User: The target is an autophagy-related protein of the ATG8 family, and the binder is a nanobody. Where do they meet?

Target: MAKSSFKLEHPLERRQAESGRIREKYPDRVPVIVEKAERSDIPDIDKKKYLVPSDLTVVQFVYVVRKRIKLSAEKAIFVFVKNTLPPTAALMSAIYEENKDEDGFLYMTYSGENTFGSP

Starting nanobody: QVQLQESGGGLVQAGGSLRLSCAASGRLSSDNVRGWYRQAPGKEREFVATISTSGDTKYADSVKGRFTISRDNAKNTVYLQMNSLKPEDTAVYYCAAKDDWLIVGDETDPRFWDYWGQGTQVTVSS

Expert: The site centers on the target's Lys49 to Pro53 strand, flanked by helices and loops. The nanobody's CDR3 pairs with that strand through backbone hydrogen bonds. Numbering is sequential along each chain, not an antibody scheme. All structures and binding effects here are computed and would need experiments to confirm them.

User: Taking the best design so far as the reference, what do V104G and R111Y do?

Expert: Binder Val104 rests against target Leu51, Val52, Pro53 and Val64, while Arg111 grazes target Tyr26. Predicted binding is much weaker, and no reliable pose emerges. Losing valine's hydrophobic packing is a plausible cause, though the two effects cannot be separated.

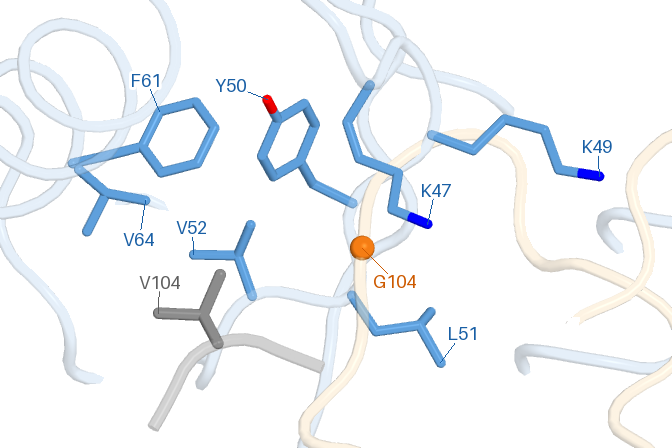
V104G laid onto the earlier pose near target Leu51, Val52 and Val64, with the old side chain gray, the new orange and target residues blue. Here and below, any dashes link polar atoms that lie close in one sampled model; the text follows the consensus of the predictions, so the two can differ.

User: What about L102Q with D114Y?

Expert: Binder Leu102 touches target Lys47, Tyr50 and Arg68, and Asp114 forms a salt bridge with target Lys25. The predicted effect is negative. The pose is uncertain, but either a more polar contact or the missing charge pair could be responsible.

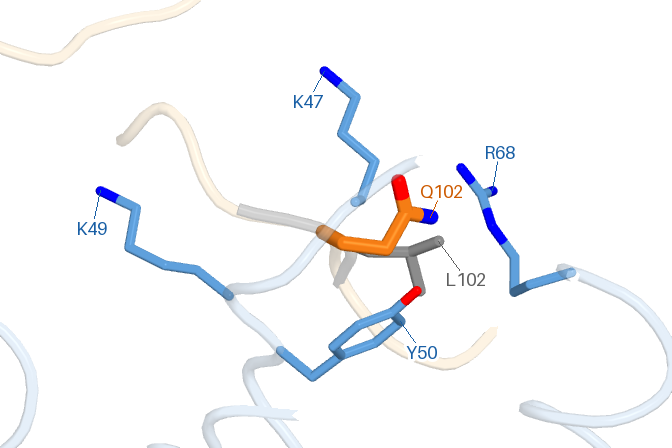
L102Q beside target Lys47, Tyr50 and Arg68.

User: And V104M?

Expert: Valine sits against target Val52, Pro53 and Val64, its backbone bonded to Arg29 and Leu51. This design scores below the reference. Methionine keeps those bonds and reaches target Leu56 and Phe61, but stops packing against Leu51. A compact, branched side chain may fit better than a long, flexible one.

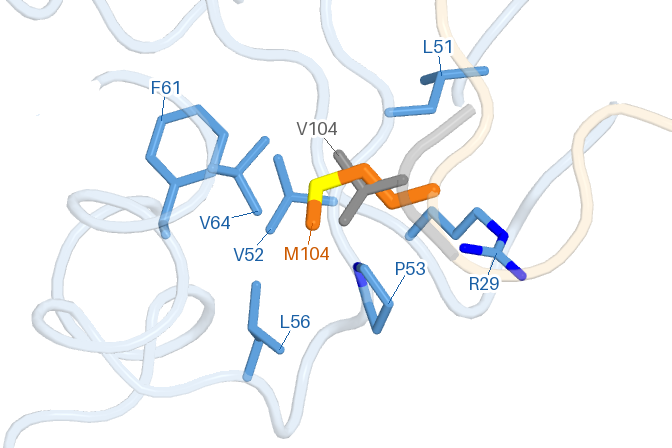
V104M among target Val52, Pro53, Leu56, Phe61 and Val64.

User: How does D100Q fare?

Expert: Binder Asp100 lies against target Lys47 and pairs with its charge. The design is expected to be a much weaker binder. No dependable pose is available, but glutamine may give up the salt bridge without supplying anything in return.

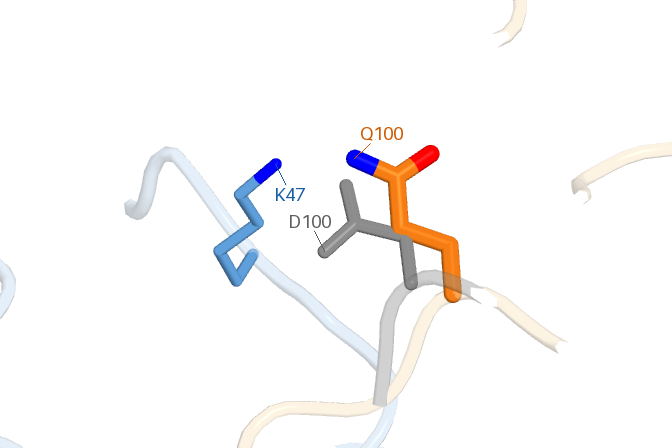
D100Q next to target Lys47.

User: What happens with K58N and L102I?

Expert: Binder Lys58 has no lasting target contact, while Leu102 meets target Lys47, Tyr50 and Arg68. Predicted binding is stronger, so both mutations enter the reference. Ile102 keeps these partners and the backbone bonds to target Lys49 and Leu51, and Asn58 stays unengaged. Binder Asp56 is no longer near target Asp46, possibly easing repulsion, but neither mutation can be credited alone.

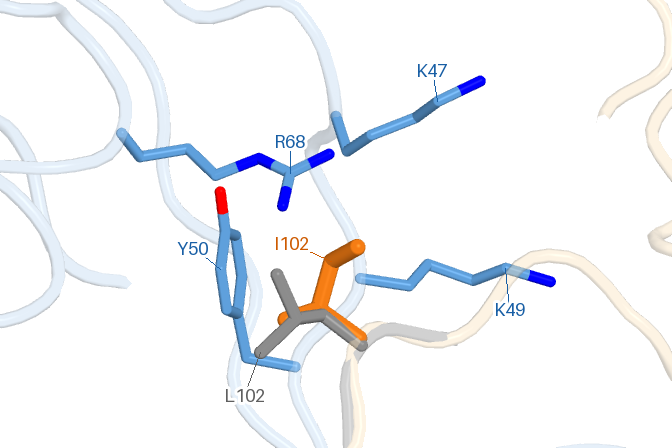
L102I with target Lys47, Lys49, Tyr50 and Arg68.

User: What does G105N do?

Expert: Binder Gly105 makes no consistent contact. The predicted effect is positive, and Asn105 is carried forward. It brushes target Pro53 and Leu56, perhaps extending the interface, though such light contact explains little.

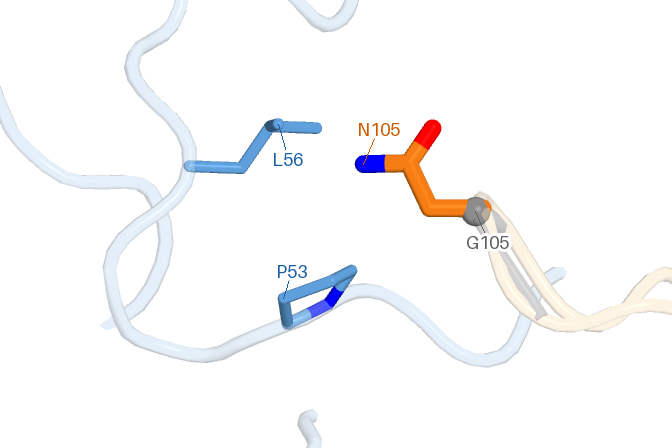
G105N near target Pro53 and Leu56.

User: And W101Y together with D106G?

Expert: Binder Trp101 nestles among target Glu18, Ile22, Pro31, Lys49, Tyr50, Leu51 and Phe105, and Asp106 forms a salt bridge with target Arg29. Predicted binding is about unchanged, so the reference stays. Tyrosine loses Pro31 but hydrogen-bonds to Glu18, and glycine drops the bridge. New backbone hydrogen bonds, from binder Asn105 to target Arg29 and binder Phe112 to target Tyr26, may offset the losses.

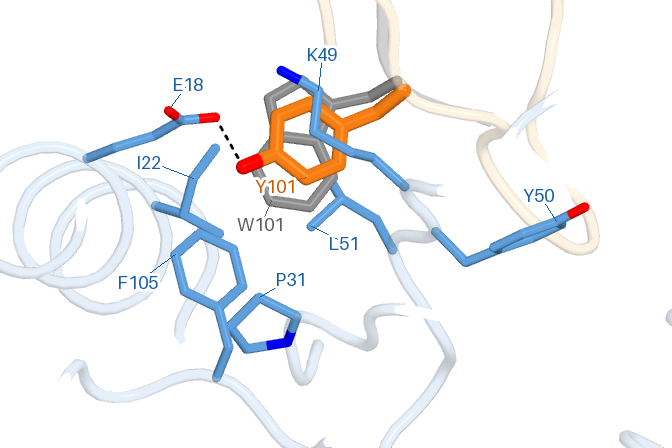
W101Y among target Glu18, Ile22, Pro31 and Phe105.

User: How about D100S and V104L?

Expert: Binder Asp100 pairs with target Lys47, and Val104 contacts target Val52, Pro53 and Val64. The design scores far below the reference, with no trustworthy pose. The lost charge, a poorer fit of the larger leucine, or both could contribute.

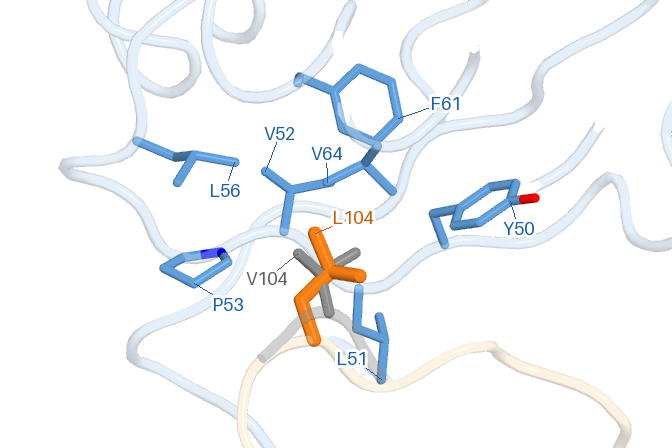
V104L near target Val52, Pro53, Phe61 and Val64.

User: What about S52D, in CDR2?

Expert: Binder Ser52 has no regular partner on the target. This design is expected to be a stronger binder and becomes the reference. Asp52 forms a salt bridge with target Lys47, and binder Val104 gains contact with target Tyr50. A second carboxylate beside that positive lysine probably helps.

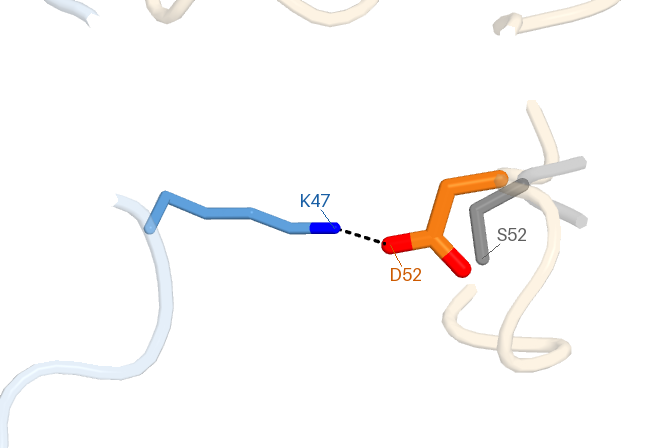
S52D beside target Lys47.

User: What does W101Y do alone?

Expert: Tryptophan occupies the pocket that includes target Ile22, Pro31 and Phe105. Predicted binding is weaker. Tyrosine again bonds to target Glu18 and misses Pro31, suggesting that its smaller ring fills the pocket less well. The earlier neutral result may reflect the accompanying D106G or the different reference.

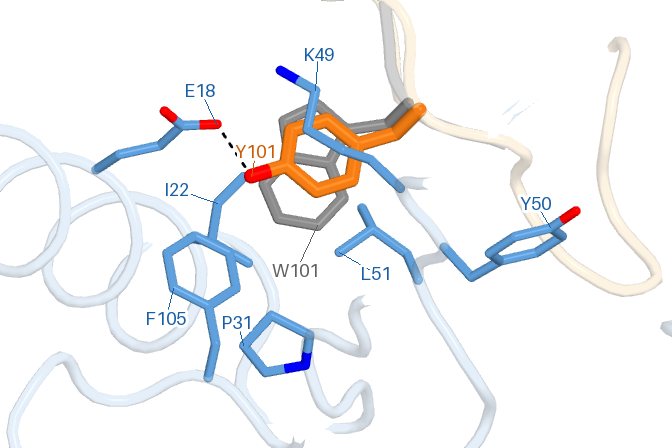
W101Y with target Glu18, Pro31, Leu51 and Phe105.

User: And W101L?

Expert: The same tryptophan spans from the target's central strand to its helix at Glu18 and Ile22. The predicted effect is strongly negative. Leucine retains only target Lys49, Tyr50 and Leu51. Hydrophobicity alone seems insufficient, since the penalty grows as the side chain shrinks from tyrosine to leucine.

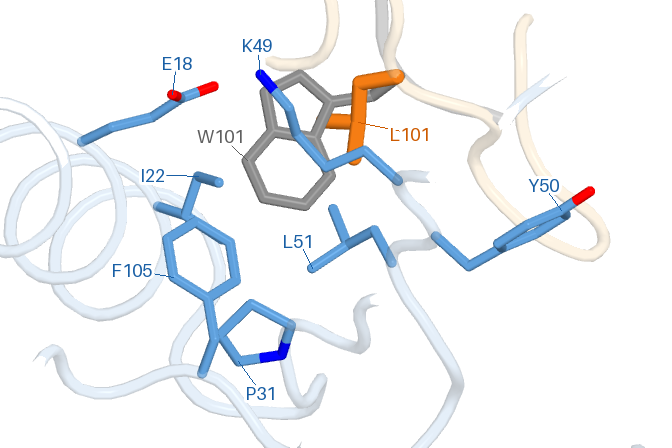
W101L among target Ile22, Lys49, Tyr50 and Leu51.

User: How does F112L fare?

Expert: Binder Phe112 leans on target Tyr26, Arg29 and Leu51. Predicted binding is far weaker. Leucine only skims Tyr26, so this patch probably needs the reach and broad face of the ring.

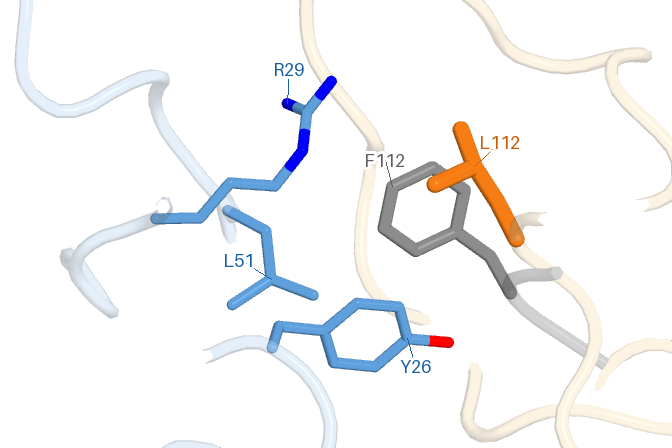
F112L near target Tyr26, Arg29 and Leu51.

User: What about D52Y with F112R?

Expert: Binder Asp52 pairs with target Lys47, while Phe112 covers target Tyr26, Arg29 and Leu51. The design scores far below the reference. Tyr52 finds no stable partner, and Arg112 hardly reaches Tyr26. Both the lost salt bridge and the lost aromatic packing may matter.

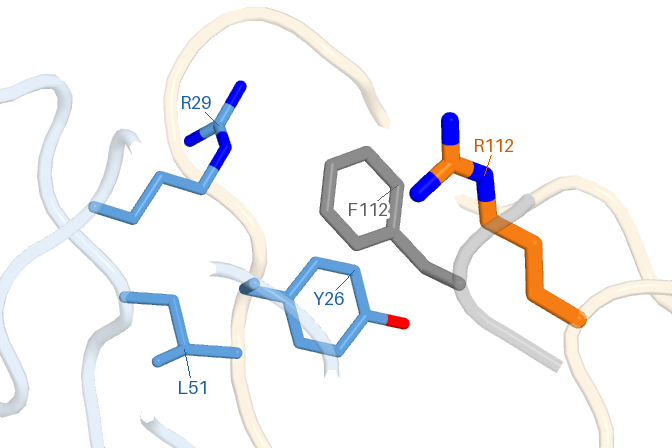
F112R beside target Tyr26, Arg29 and Leu51.

User: What happens with D100L?

Expert: Aspartate offers target Lys47 both packing and an opposite charge. This design scores about level with the reference, which keeps Asp100. Leucine still lies against Lys47 and adds a backbone hydrogen bond to target Lys49, while binder Ser54 and Asp56 take up polar contacts with Lys47. The bridge thus seems replaceable when other contacts compensate, which glutamine presumably fails to allow.

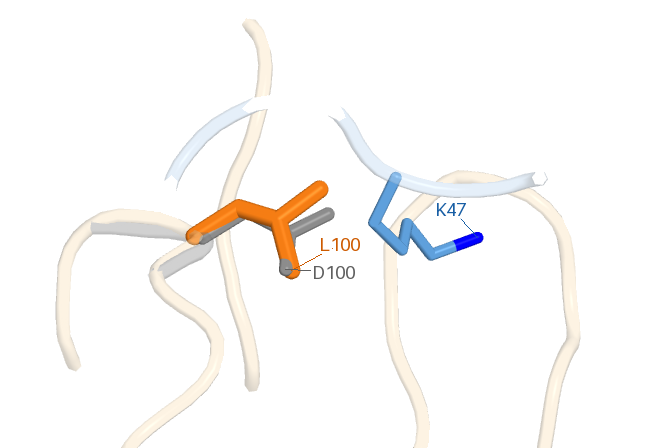
D100L next to target Lys47.

User: And T108H with D109S?

Expert: Neither binder Thr108 nor Asp109 holds a contact with the target. The predicted effect is positive, and both mutations join the reference. The new residues are also unengaged, but binder Asn105 gains a backbone hydrogen bond to target Arg29. A shift in loop shape is possible, though direct contacts do not explain the gain.

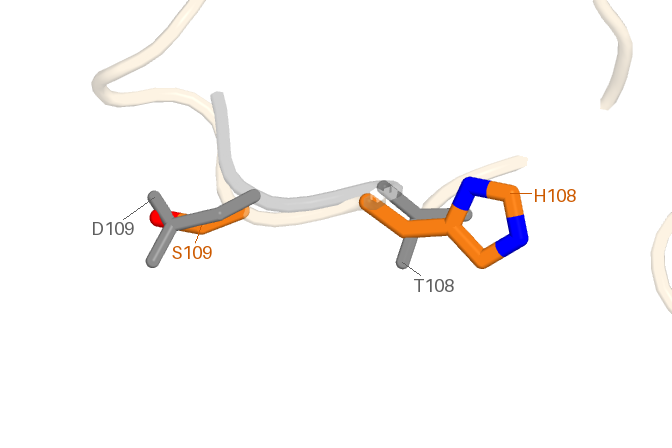
T108H and D109S, with no target residue close enough to draw.

User: What do N105G and S109D do?

Expert: Binder Asn105 has that bond to target Arg29, and Ser109 has no persistent partner. Restoring these two starting residues makes predicted binding weaker. Neither engages the target, and binder Asp99 loses a salt bridge with target Arg21. Glycine may loosen the loop, but the returning charge could also contribute.

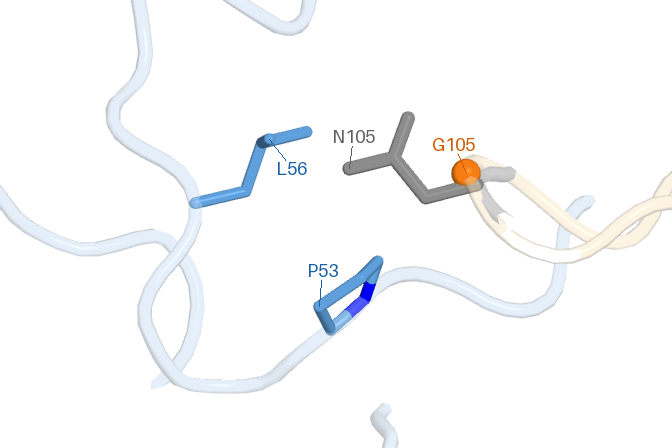
N105G near target Pro53 and Leu56.

User: How about D99I?

Expert: Binder Asp99 pairs with target Arg21 while sitting near the target's negative Glu18. The design is expected to be a far weaker binder. Isoleucine only grazes target Glu18 and Ile22, suggesting that the salt bridge outweighs any relief from repulsion.

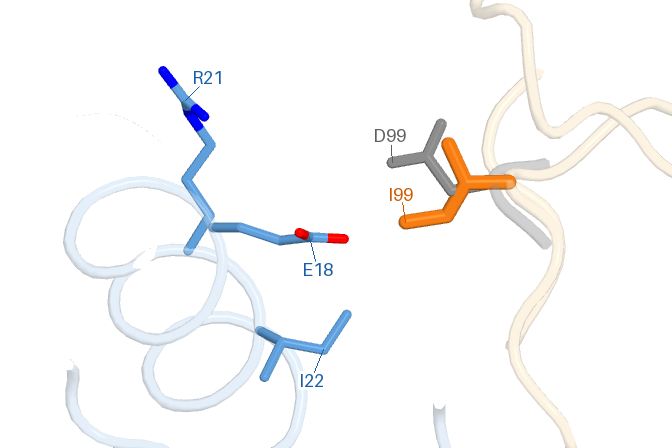
D99I with target Glu18, Arg21 and Ile22.

User: And S54R?

Expert: Binder Ser54 makes no sustained contact. The predicted effect is roughly neutral, and the reference stays. Arginine approaches the target's positive Lys47, but its flexible side chain may keep any repulsion small.

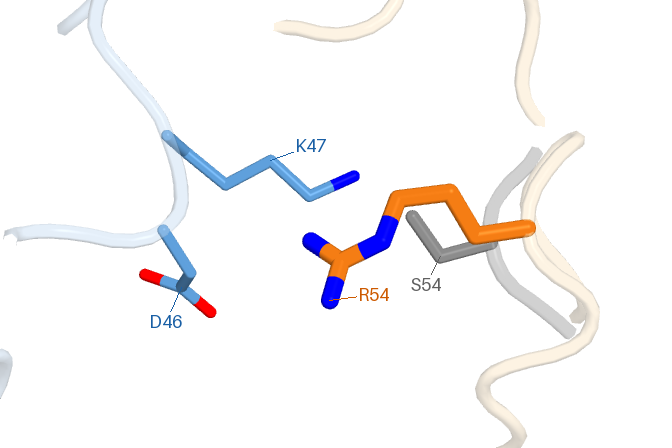
S54R near target Asp46 and Lys47.

User: Which design is best overall?

Expert: It carries S52D, K58N, L102I, G105N, T108H and D109S. Its predicted binding is much stronger than the starting nanobody's, and its interface is modelled with confidence.

Final nanobody: QVQLQESGGGLVQAGGSLRLSCAASGRLSSDNVRGWYRQAPGKEREFVATIDTSGDTNYADSVKGRFTISRDNAKNTVYLQMNSLKPEDTAVYYCAAKDDWIIVNDEHSPRFWDYWGQGTQVTVSS

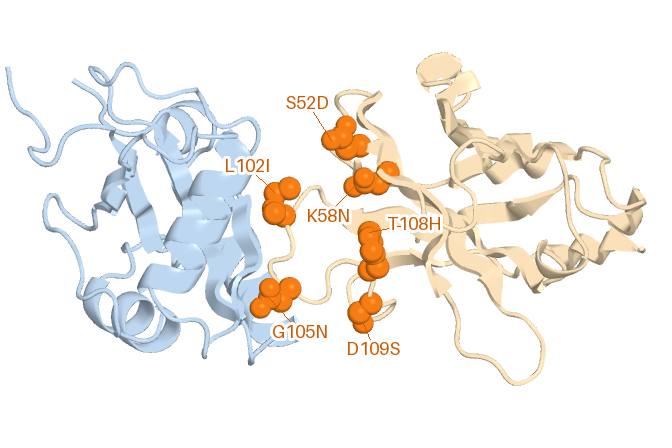
The whole final complex, with the target pale blue, the binder pale orange and side chains that differ from the start as orange spheres.

User: What does this target want from a binder?

Expert: The predictions favor a CDR3 whose backbone pairs with target Lys49 and Leu51, anchored by well-fitted hydrophobic side chains. On the binder, that means tryptophan at 101, a branched residue such as isoleucine at 102, compact valine at 104 and phenylalanine at 112. Asn105 helps at the edge, and His108 with Ser109 may help indirectly.

Around this core, they favor acidic residues facing the target's positive charges: binder Asp52 and Asp100 at target Lys47, Asp99 at target Arg21 and, less certainly, Asp114 at target Lys25. Leucine is tolerated at binder position 100, but glutamine is not. The predictions also argue against shrinking Trp101, lengthening Val104, removing the ring at 112 or trading Asp99 for isoleucine.